Mutating a minibinder against a Moniliophthora roreri DUF7330 protein

The target was a DUF7330 domain-containing protein from Moniliophthora roreri.

Target sequence: MQTITKLKDRVKSWRRGSVSQTSVTRASNKASTKTNHVRLHRETGDIKEEFCIDPSREDIRLLAEGHEDSEGDRPKNLDIKAKDGNVELSVDLFLYSSFATPPIVMDVQSEKGSVSMELDAPNTLMSAALTLNIHALKEVKLKVPNHRAGLLKVSAGEVVVKGSLEKNISIISEYEGKRKYLIGDWCEGQRLDVYNIQVQEGNVNIQFIDEHGHAGGGVLIVV

Starting binder sequence: SMKEMAKEFKNLSDEQIMMLLMAMMMLHSMKMGLHSKMDKILEESGESNLTKEAYEEIMKLYRQEEVVDRMMDFGFDILDAND

Modelled complex:
């Protein structure tokens, strides 16, 4: 009696969550300046920005070599930090061809709030090394490219997978709130995109970005 | 369907519920073993530098995990039918 109840409770704790959520309003076009490196740190207030990142820009490469705050460290392609506010980003990556392009590194942080980010890589080489690091206190909402495979490493309360990503995610491990997933279809010659996401008090919501003429995954939400 | 088949297992005895719970504990242990193997392959590959052989092995293990997950879901459906 008590033994069955304790075992039943233990087994039920292994039950996978079931989450379904209607999402997606179509995003507008970005209007940001093309750059190789962006740094935006803000003590108060929200960050809401759109960036177009092109690591091949020669003038931006020269500016990166002049950053001295962390001698020996390579400058990040994206370095966004809000202390008190939320971060909302829309980022497109462009990399047509480069044999000598260094790894693409993007860091996004909100110390006290949430991060919402759309990342697309419409013209990024499949062999490019992409790393996205996100830290938030409350919540992360992330949209990732659907034509690239990635390794998703998450430390958060729960991971909520939406849209077509539900059918293209493989659980690799879950251990003490740290989770690893493979997302997307890997092909030989591709470097896995690496997504490192840490949320201190909340959940992560993840889906593919829905801008490639895909009709099926979203429901229009009329407000 | 698996949910409909689970409903045929109503009114299980305490002994039958215990056996079901023990079977589900064994399935969970198998799942943890599959996770350990896949995670080790990723670590040995350097995570972003996956070879075709490593990827195929990971996906093979993941397909086995999918079977285990379906069996666990069936077990939960049986438990629900006996609440």
């Amino acid at each position: 009696m008590q033994t069955i109840t304790k075992l039943k409770d233990r087994v039920k704790s292994w039950r996978r969550g079931s989450v379904s959520q209607t999402s997606v309003t179509r995003a507008s076009n970005k209007a940001s300046t093309k750059t190789n490196h962006v740094r935006l740190h803000r003590e108060t207030g929200d960050i809401k920005e759109e960036f177009c990142i092109d690591p091949s820009r020669e003038d931006i490469r020269l500016l990166a070599e002049g950053h001295e705050d962390s001698e020996g460290d390579r400058p990040k392609n994206l370095d966004i930090k809000a202390k008190d506010g939320n971060v909302e980003l829309s980022v497109d990556l462009f990399l047509y061809s480069s044999f000598a392009t260094p790894p693409i590194v993007m860091d996004v942080q909100s110390e006290k709030g949430s991060v919402s980010m759309e990342l697309d890589a419409p013209n990024t080489l499949m062999s490019a090394a992409l790393t996205l690091n996100i830290h938030a206190l409350k919540e992360v909402k992330l949209k990732v490219p659907n034509h690239r495979a990635g390794l998703l490493k998450v430390s958060a309360g729960e991971v909520v997978v939406k849209g077509s990503l539900e059918k293209n995610i493989s659980i690799i491990s879950e251990y003490e709130g740290k989770r690893k997933y493979l997302i997307g279809d890997w092909c030989e010659g591709q470097r896995l995109d690496v997504y490192n996401i840490q949320v201190q008090e909340g959940n992560v919501n993840i889906q593919f970005i829905d801008e490639h003429g895909h009709a099926g995954g979203g429901v229009l939400i009329v407000v | 369907s698996m949910k409909e088949m689970a409903k045929e297992f109503k009114n299980l005895s305490d002994e039958q519920i215990m056996m079901l719970l023990m079977a589900m504990m064994m399935l969970h242990s198998m799942k943890m073993g599959l996770h350990s193997k896949m995670d080790k392959i990723l670590e040995e590959s350097g995570e972003s530098n996956l070879t075709k052989e490593a990827y195929e092995e990971i996906m093979k293990l993941y397909r086995q995990e999918e079977v285990v997950d379906r069996m666990m879901d069936f077990g939960f459906d049986i438990l629900d039918a006996n609440d």

All structures and binding effects described here were inferred by computation, not observed in experiments.

The first variant combined H35F and Y62V. In the binder's second helix, H35 lay against target I172 and S173, while Y62, in the third helix, rested on target S170 and I171 and hydrogen-bonded to the backbone of I169. Predicted binding was much stronger. F35 covered a longer stretch of target strand, I171 through E174, whereas V62 touched only S170. Nearby, the salt bridge to target R16 passed from binder D73 to E65. A larger, nonpolar ring may have suited the strand better, but the smaller residue at 62 could also have helped. This variant became the template, the best design so far and the basis for further mutations.

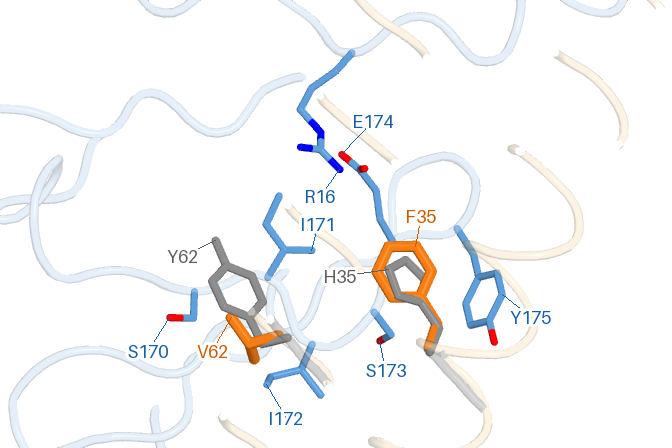
H35F and Y62V beside target S170 to Y175 and R16, with old side chains in gray, new ones in orange and target residues in blue. The close-ups each come from a single predicted structure, whose polar contacts are dashed; the text counts only contacts that most of the models share.

Next came F35Q, D39E and F76Y. Binder F35 covered target I171 to E174, D39 formed a salt bridge with target K180, and F76, in the third helix, leaned on target V11, K12 and R15. Predicted binding was essentially unchanged, so the template stayed. Q35 touched I172 and S173 and hydrogen-bonded to the backbone of E174, E39 exchanged the salt bridge for a hydrogen bond to S173, and Y76 had no lasting contact. The new polar bonds may have offset the losses.

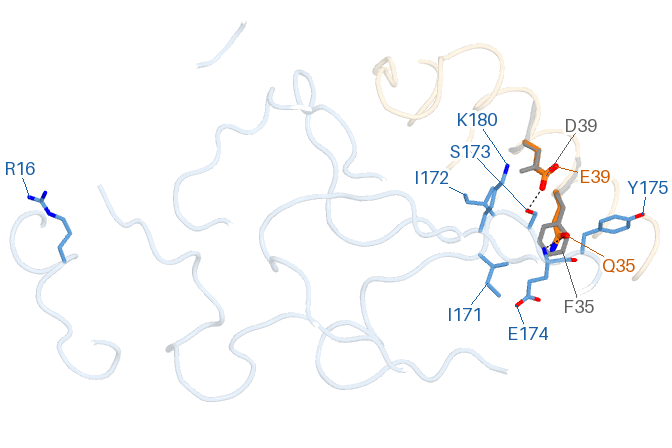
F35Q and D39E with target I171 to Y175, K180 and R16.

L21I and M38F both altered the second helix, where L21 touched target L7, K8 and V11, and M38 lay on target I172. The model rated this variant far less likely to bind and could not place it reliably, so it was dropped. Isoleucine branches close to the backbone and favors helices less than leucine, while phenylalanine is bulkier and stiffer than methionine. Either change could have been responsible.

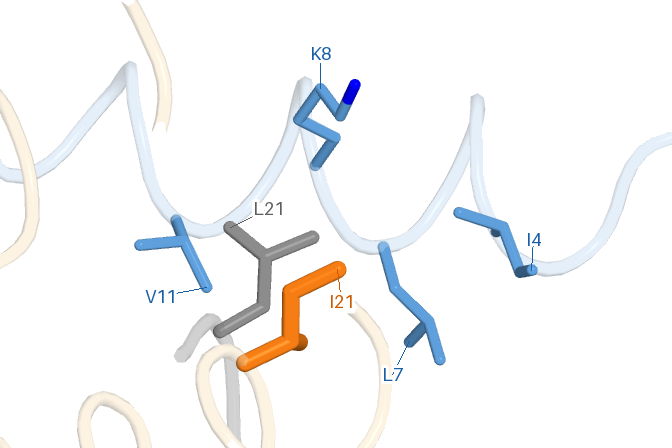
L21I with target I4, L7, K8 and V11.

L50R was paired with V62I. Binder L50, in the loop between the second and third helices, nestled against target W186 and L192, and V62 touched target S170. Predicted binding fell sharply, no dependable complex emerged, and the template was retained. Putting a charge on a hydrophobic patch seemed the likelier problem, although the extra carbon at 62 was not tested alone.

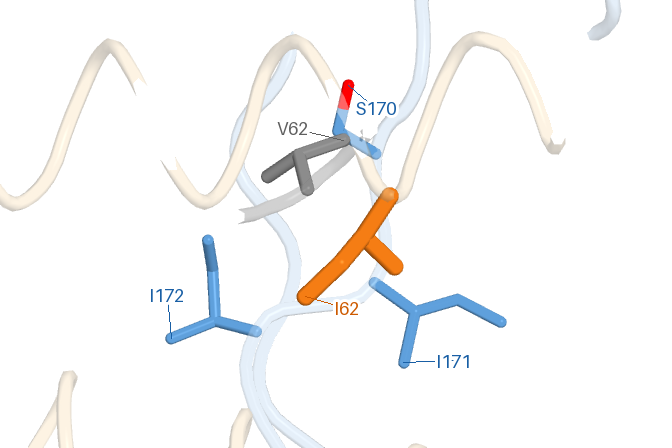
V62I, laid onto the template's pose, with target S170, I171 and I172.

Another variant carried M24R, L50Y and L79I. M24, in the second helix, contacted target V11, L50 sat on target W186 and L192, and L79, in the third helix, only grazed target K8 and V11. By the model, binding was much less likely, with no trustworthy arrangement of the two proteins. The mutations were discarded. Tyrosine may have fitted the leucine's site poorly, but the arginine or isoleucine could also have contributed.

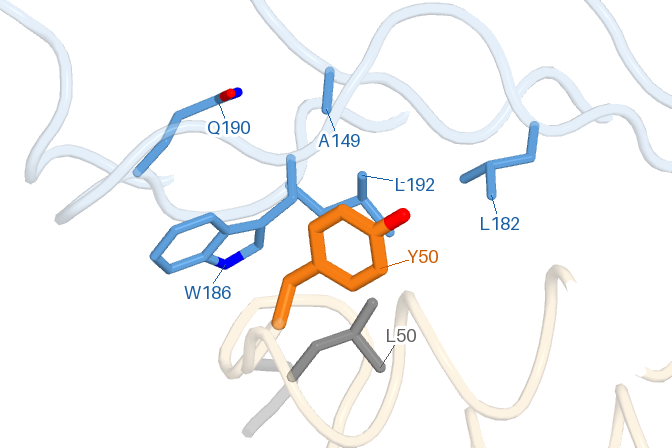
L50Y with target A149, L182, W186, Q190 and L192.

M38K was made alone, replacing the methionine that lay on target I172. Predicted binding became stronger. K38 still rested on I172 and now hydrogen-bonded to the backbone of both I171 and I172. Binder F35 also reached target Y175, while binder E65 lost its salt bridge to target R16. Lysine probably suited this spot because its carbon chain can pack much as methionine does, while its amino group donates hydrogen bonds to exposed backbone carbonyls. M38K joined the template.

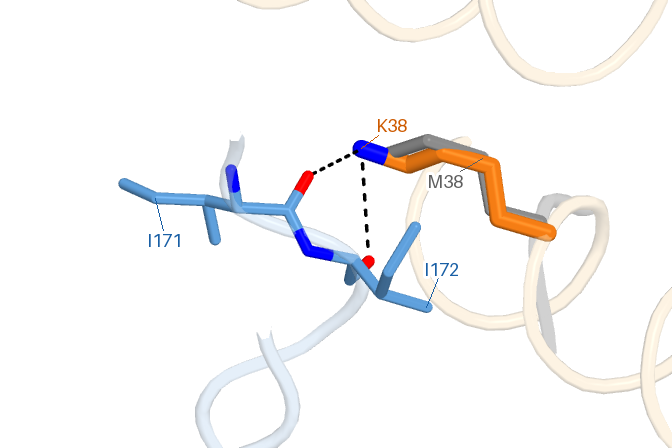
M38K beside target I171 and I172.

L42F and E65S followed. L42, in the second helix, pressed against target I172, and E65, in the third, just brushed target I171. The variant had far weaker predicted binding and no reliable pose, and it was set aside. Phenylalanine may have been the wrong shape for the space beside I172, or serine, a poorer helix former than glutamate, may have unsettled the third helix.

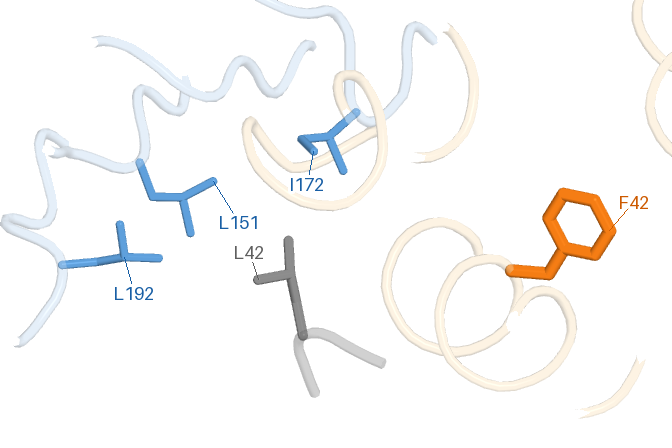
L42F, laid onto the template's pose, with target L151, I172 and L192.

S36A, E47D and E66R were introduced together. The backbone of binder S36 hydrogen-bonded to target Y175, and loop residue E47 touched target L151 and formed a salt bridge with K153. E66, in the third helix, had no persistent partner on the target. This variant was more likely to bind, by the model. A36 only skimmed Y175, D47 kept the glutamate's contacts, and R66 hydrogen-bonded to target S170 and the backbone of I169. Arginine's reach and hydrogen-bond donors offered a plausible explanation, though no variant isolated its effect. All three mutations entered the template.

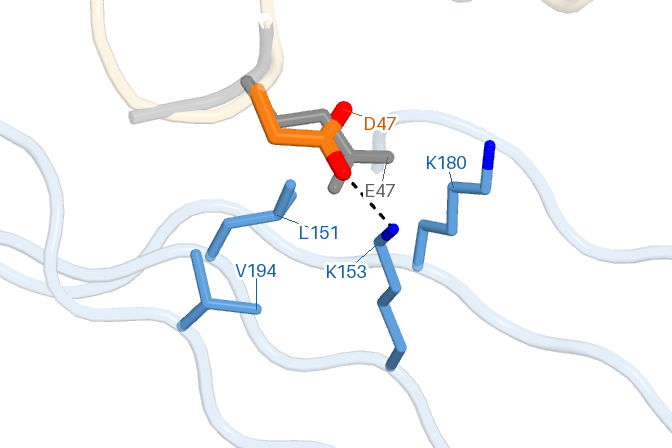
E47D with target L151, K153, K180 and V194.

S29D changed a serine in the second helix that made no regular contact with the target. Predicted binding stayed about level. The aspartate found no partner either, which probably explains why the added charge mattered so little, and it was not kept.

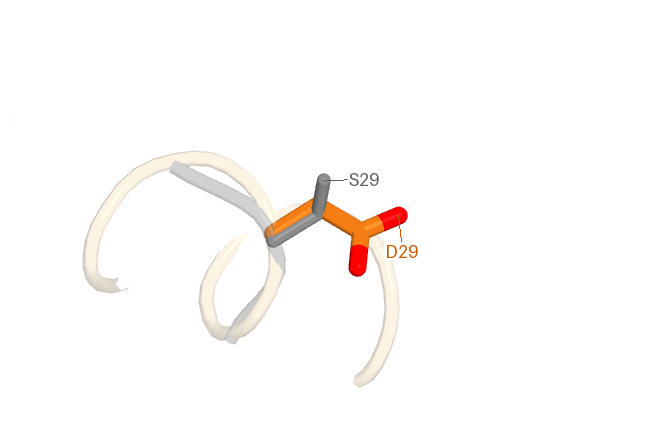
S29D, with no target residue close enough to be drawn.

S29D was then combined with M19Q and G33S. None of the three original residues, all in the second helix, consistently touched the target. The model judged the variant about as likely to bind as the template, which remained in place. The replacements also stayed clear of the target, suggesting that these positions tolerated polar side chains without contributing to the interface.

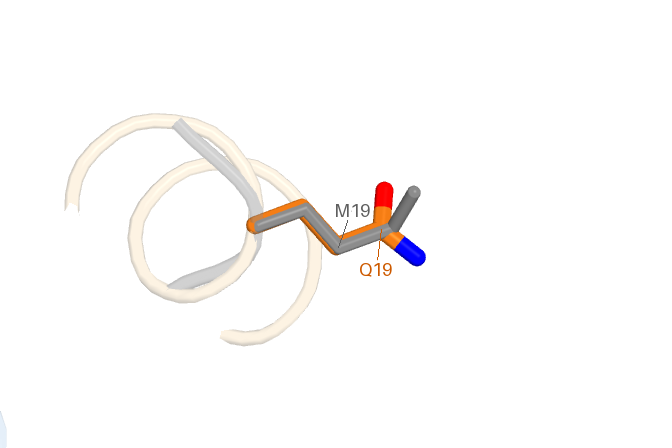
M19Q, with no target residue near enough to show.

F35H restored the starting histidine and was accompanied by R66K. F35 lay across target I171, S173, E174 and Y175, and R66 hydrogen-bonded to target S170 and the I169 backbone. Predicted binding was weaker, and neither mutation was kept. H35 touched I172 through E174 and bonded to the E174 backbone, but missed I171 and Y175. K66 made no stable contact, so keeping the positive charge did not preserve the arginine's bonds. Either loss could have mattered, and new contacts from binder D14 and M18 to the target's N-terminal region evidently did not compensate.

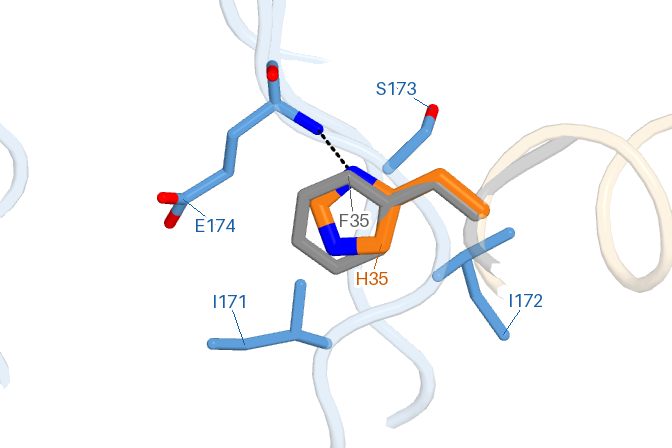
F35H with target I171, I172, S173 and E174.

D39P, L42V and Y55F made up the next variant. D39 hydrogen-bonded to target S173 and paired with K180, L42 touched target L151 and I172, and Y55, in the third helix, rested on target L182 and W186. The model found binding far less likely and gave no credible pose, leaving the template as it was. Proline was a natural suspect, since it removes the charge and lacks the backbone NH that a helix uses for hydrogen bonding. The shorter valine and the loss of tyrosine's hydroxyl may have added to the effect.

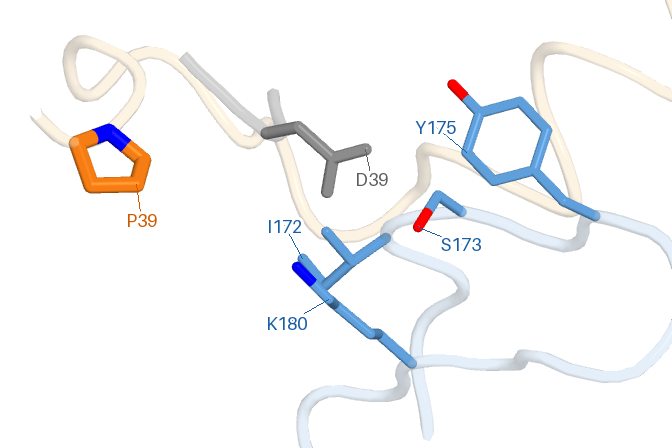
D39P, laid onto the template's pose, with target I172, S173, Y175 and K180.

L50V was tried with E65R. L50 sat against target W186 and L192, and E65 against target I171. Much weaker binding was predicted, and the variant was rejected. Yet V50 touched the same residues as the leucine, and R65 kept the I171 contact while adding a hydrogen bond to the backbone of target V223. Binder M18 and L21 also gained contacts near the target's N-terminus. These contacts did not explain the drop. Valine may have filled the site less well, or the charge reversal at 65 may have been costly.

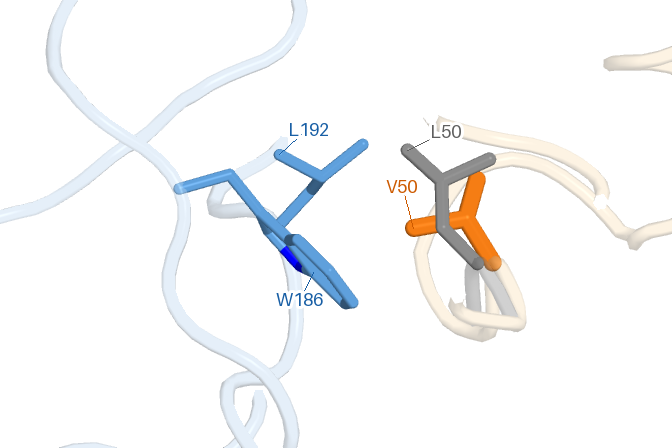
L50V with target W186 and L192.

M59Y replaced a methionine in the third helix that lightly touched target S170 and L182. On its own, it weakened predicted binding and was not adopted. Y59 lay against S170 and hydrogen-bonded to it, but binder R66 lost its own bond to that serine. The bulky ring probably competed with the arginine, so the new hydrogen bond came at the expense of an existing one.

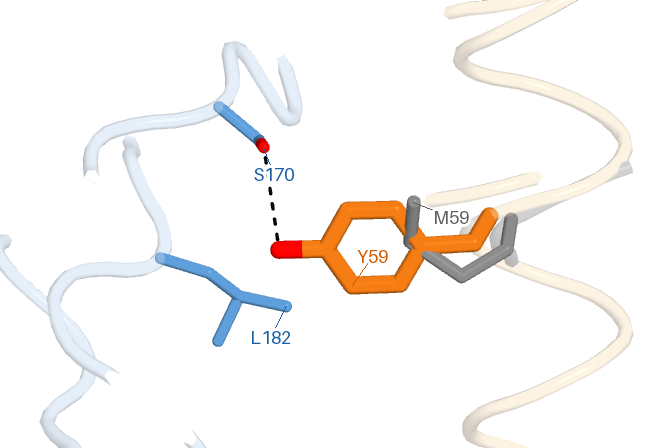
M59Y with target S170 and L182.

A81V altered a residue near the end of the third helix that had no sustained contact with the target. The variant was neither clearly more nor less likely to bind, by the model, and the template stood. V81 also stayed off the target. Binder D14 and M18 picked up contacts in the target's N-terminal region, with no apparent benefit.

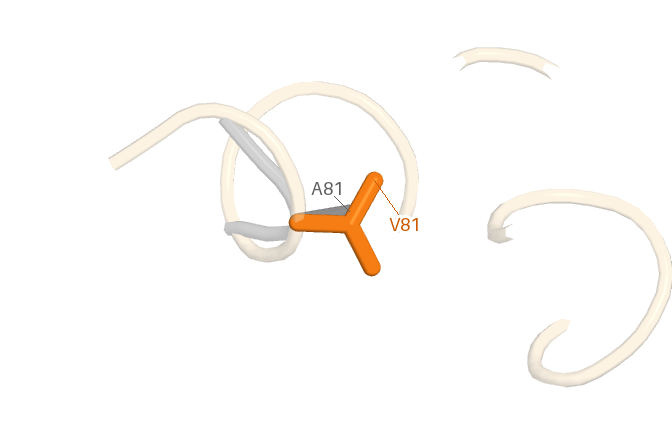
A81V, with no target residue within drawing range.

R70S removed a positive charge from the third helix, at a position that did not steadily engage the target. Predicted binding hardly moved, and the mutation was left out. The serine made no lasting contact either, consistent with a position outside the interface.

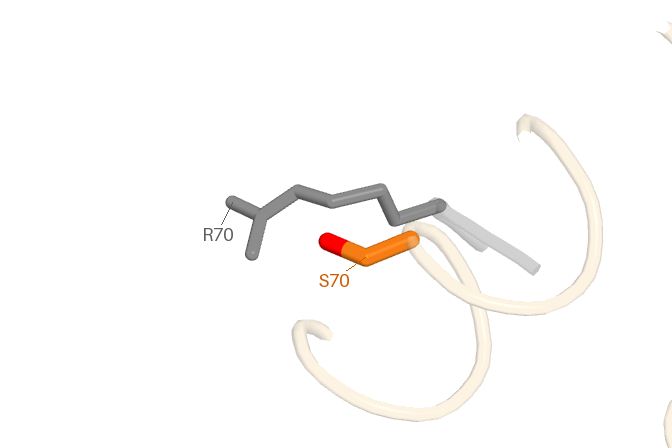
R70S, with no target residue close enough to appear.

The best design overall was therefore the template carrying H35F, S36A, M38K, E47D, Y62V and E66R. Its predicted binding was far stronger than that of the starting binder, and its interface was modelled with confidence.

Final binder sequence: SMKEMAKEFKNLSDEQIMMLLMAMMMLHSMKMGLFAKKDKILEESGDSNLTKEAYEEIMKLVRQERVVDRMMDFGFDILDAND

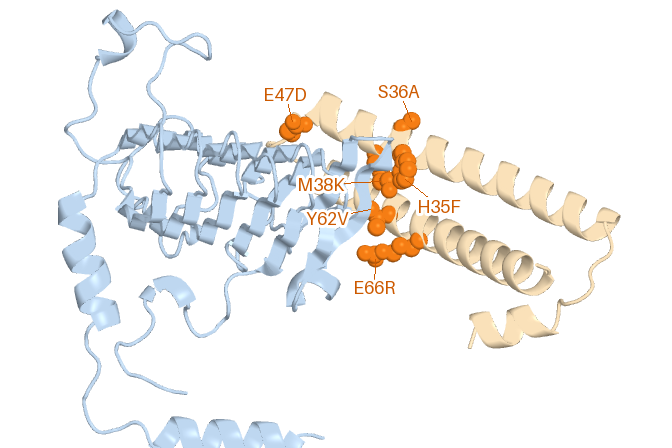
The whole final complex, with the target in pale blue, the binder in pale orange and the side chains that differ from the start as orange spheres.

The predictions favor a binder that follows the target strand from I169 to Y175, combining packing with hydrogen bonds to its backbone. The best-supported choice is lysine at binder position 38, which does both at I172. Phenylalanine at 35, valine at 62 and arginine at 66 are also favored, though each arrived with other mutations, and a variant with glutamine at 35 held level. Acidic side chains at binder 39 and 47 complement target K180 and K153. Hydrophobic packing comes from binder L42 on target L151 and I172, binder L50 on target W186 and L192, and binder Y55 on target L182 and W186.

The predictions argue for keeping both leucines, since every variant that replaced one fared far worse, although always alongside other changes. They also discourage tyrosine at 59 and, less directly, proline at 39 and lysine at 66. Mutations away from the interface offered little predicted gain, and contacts with the target's N-terminal region came and went without being part of the best design's interface.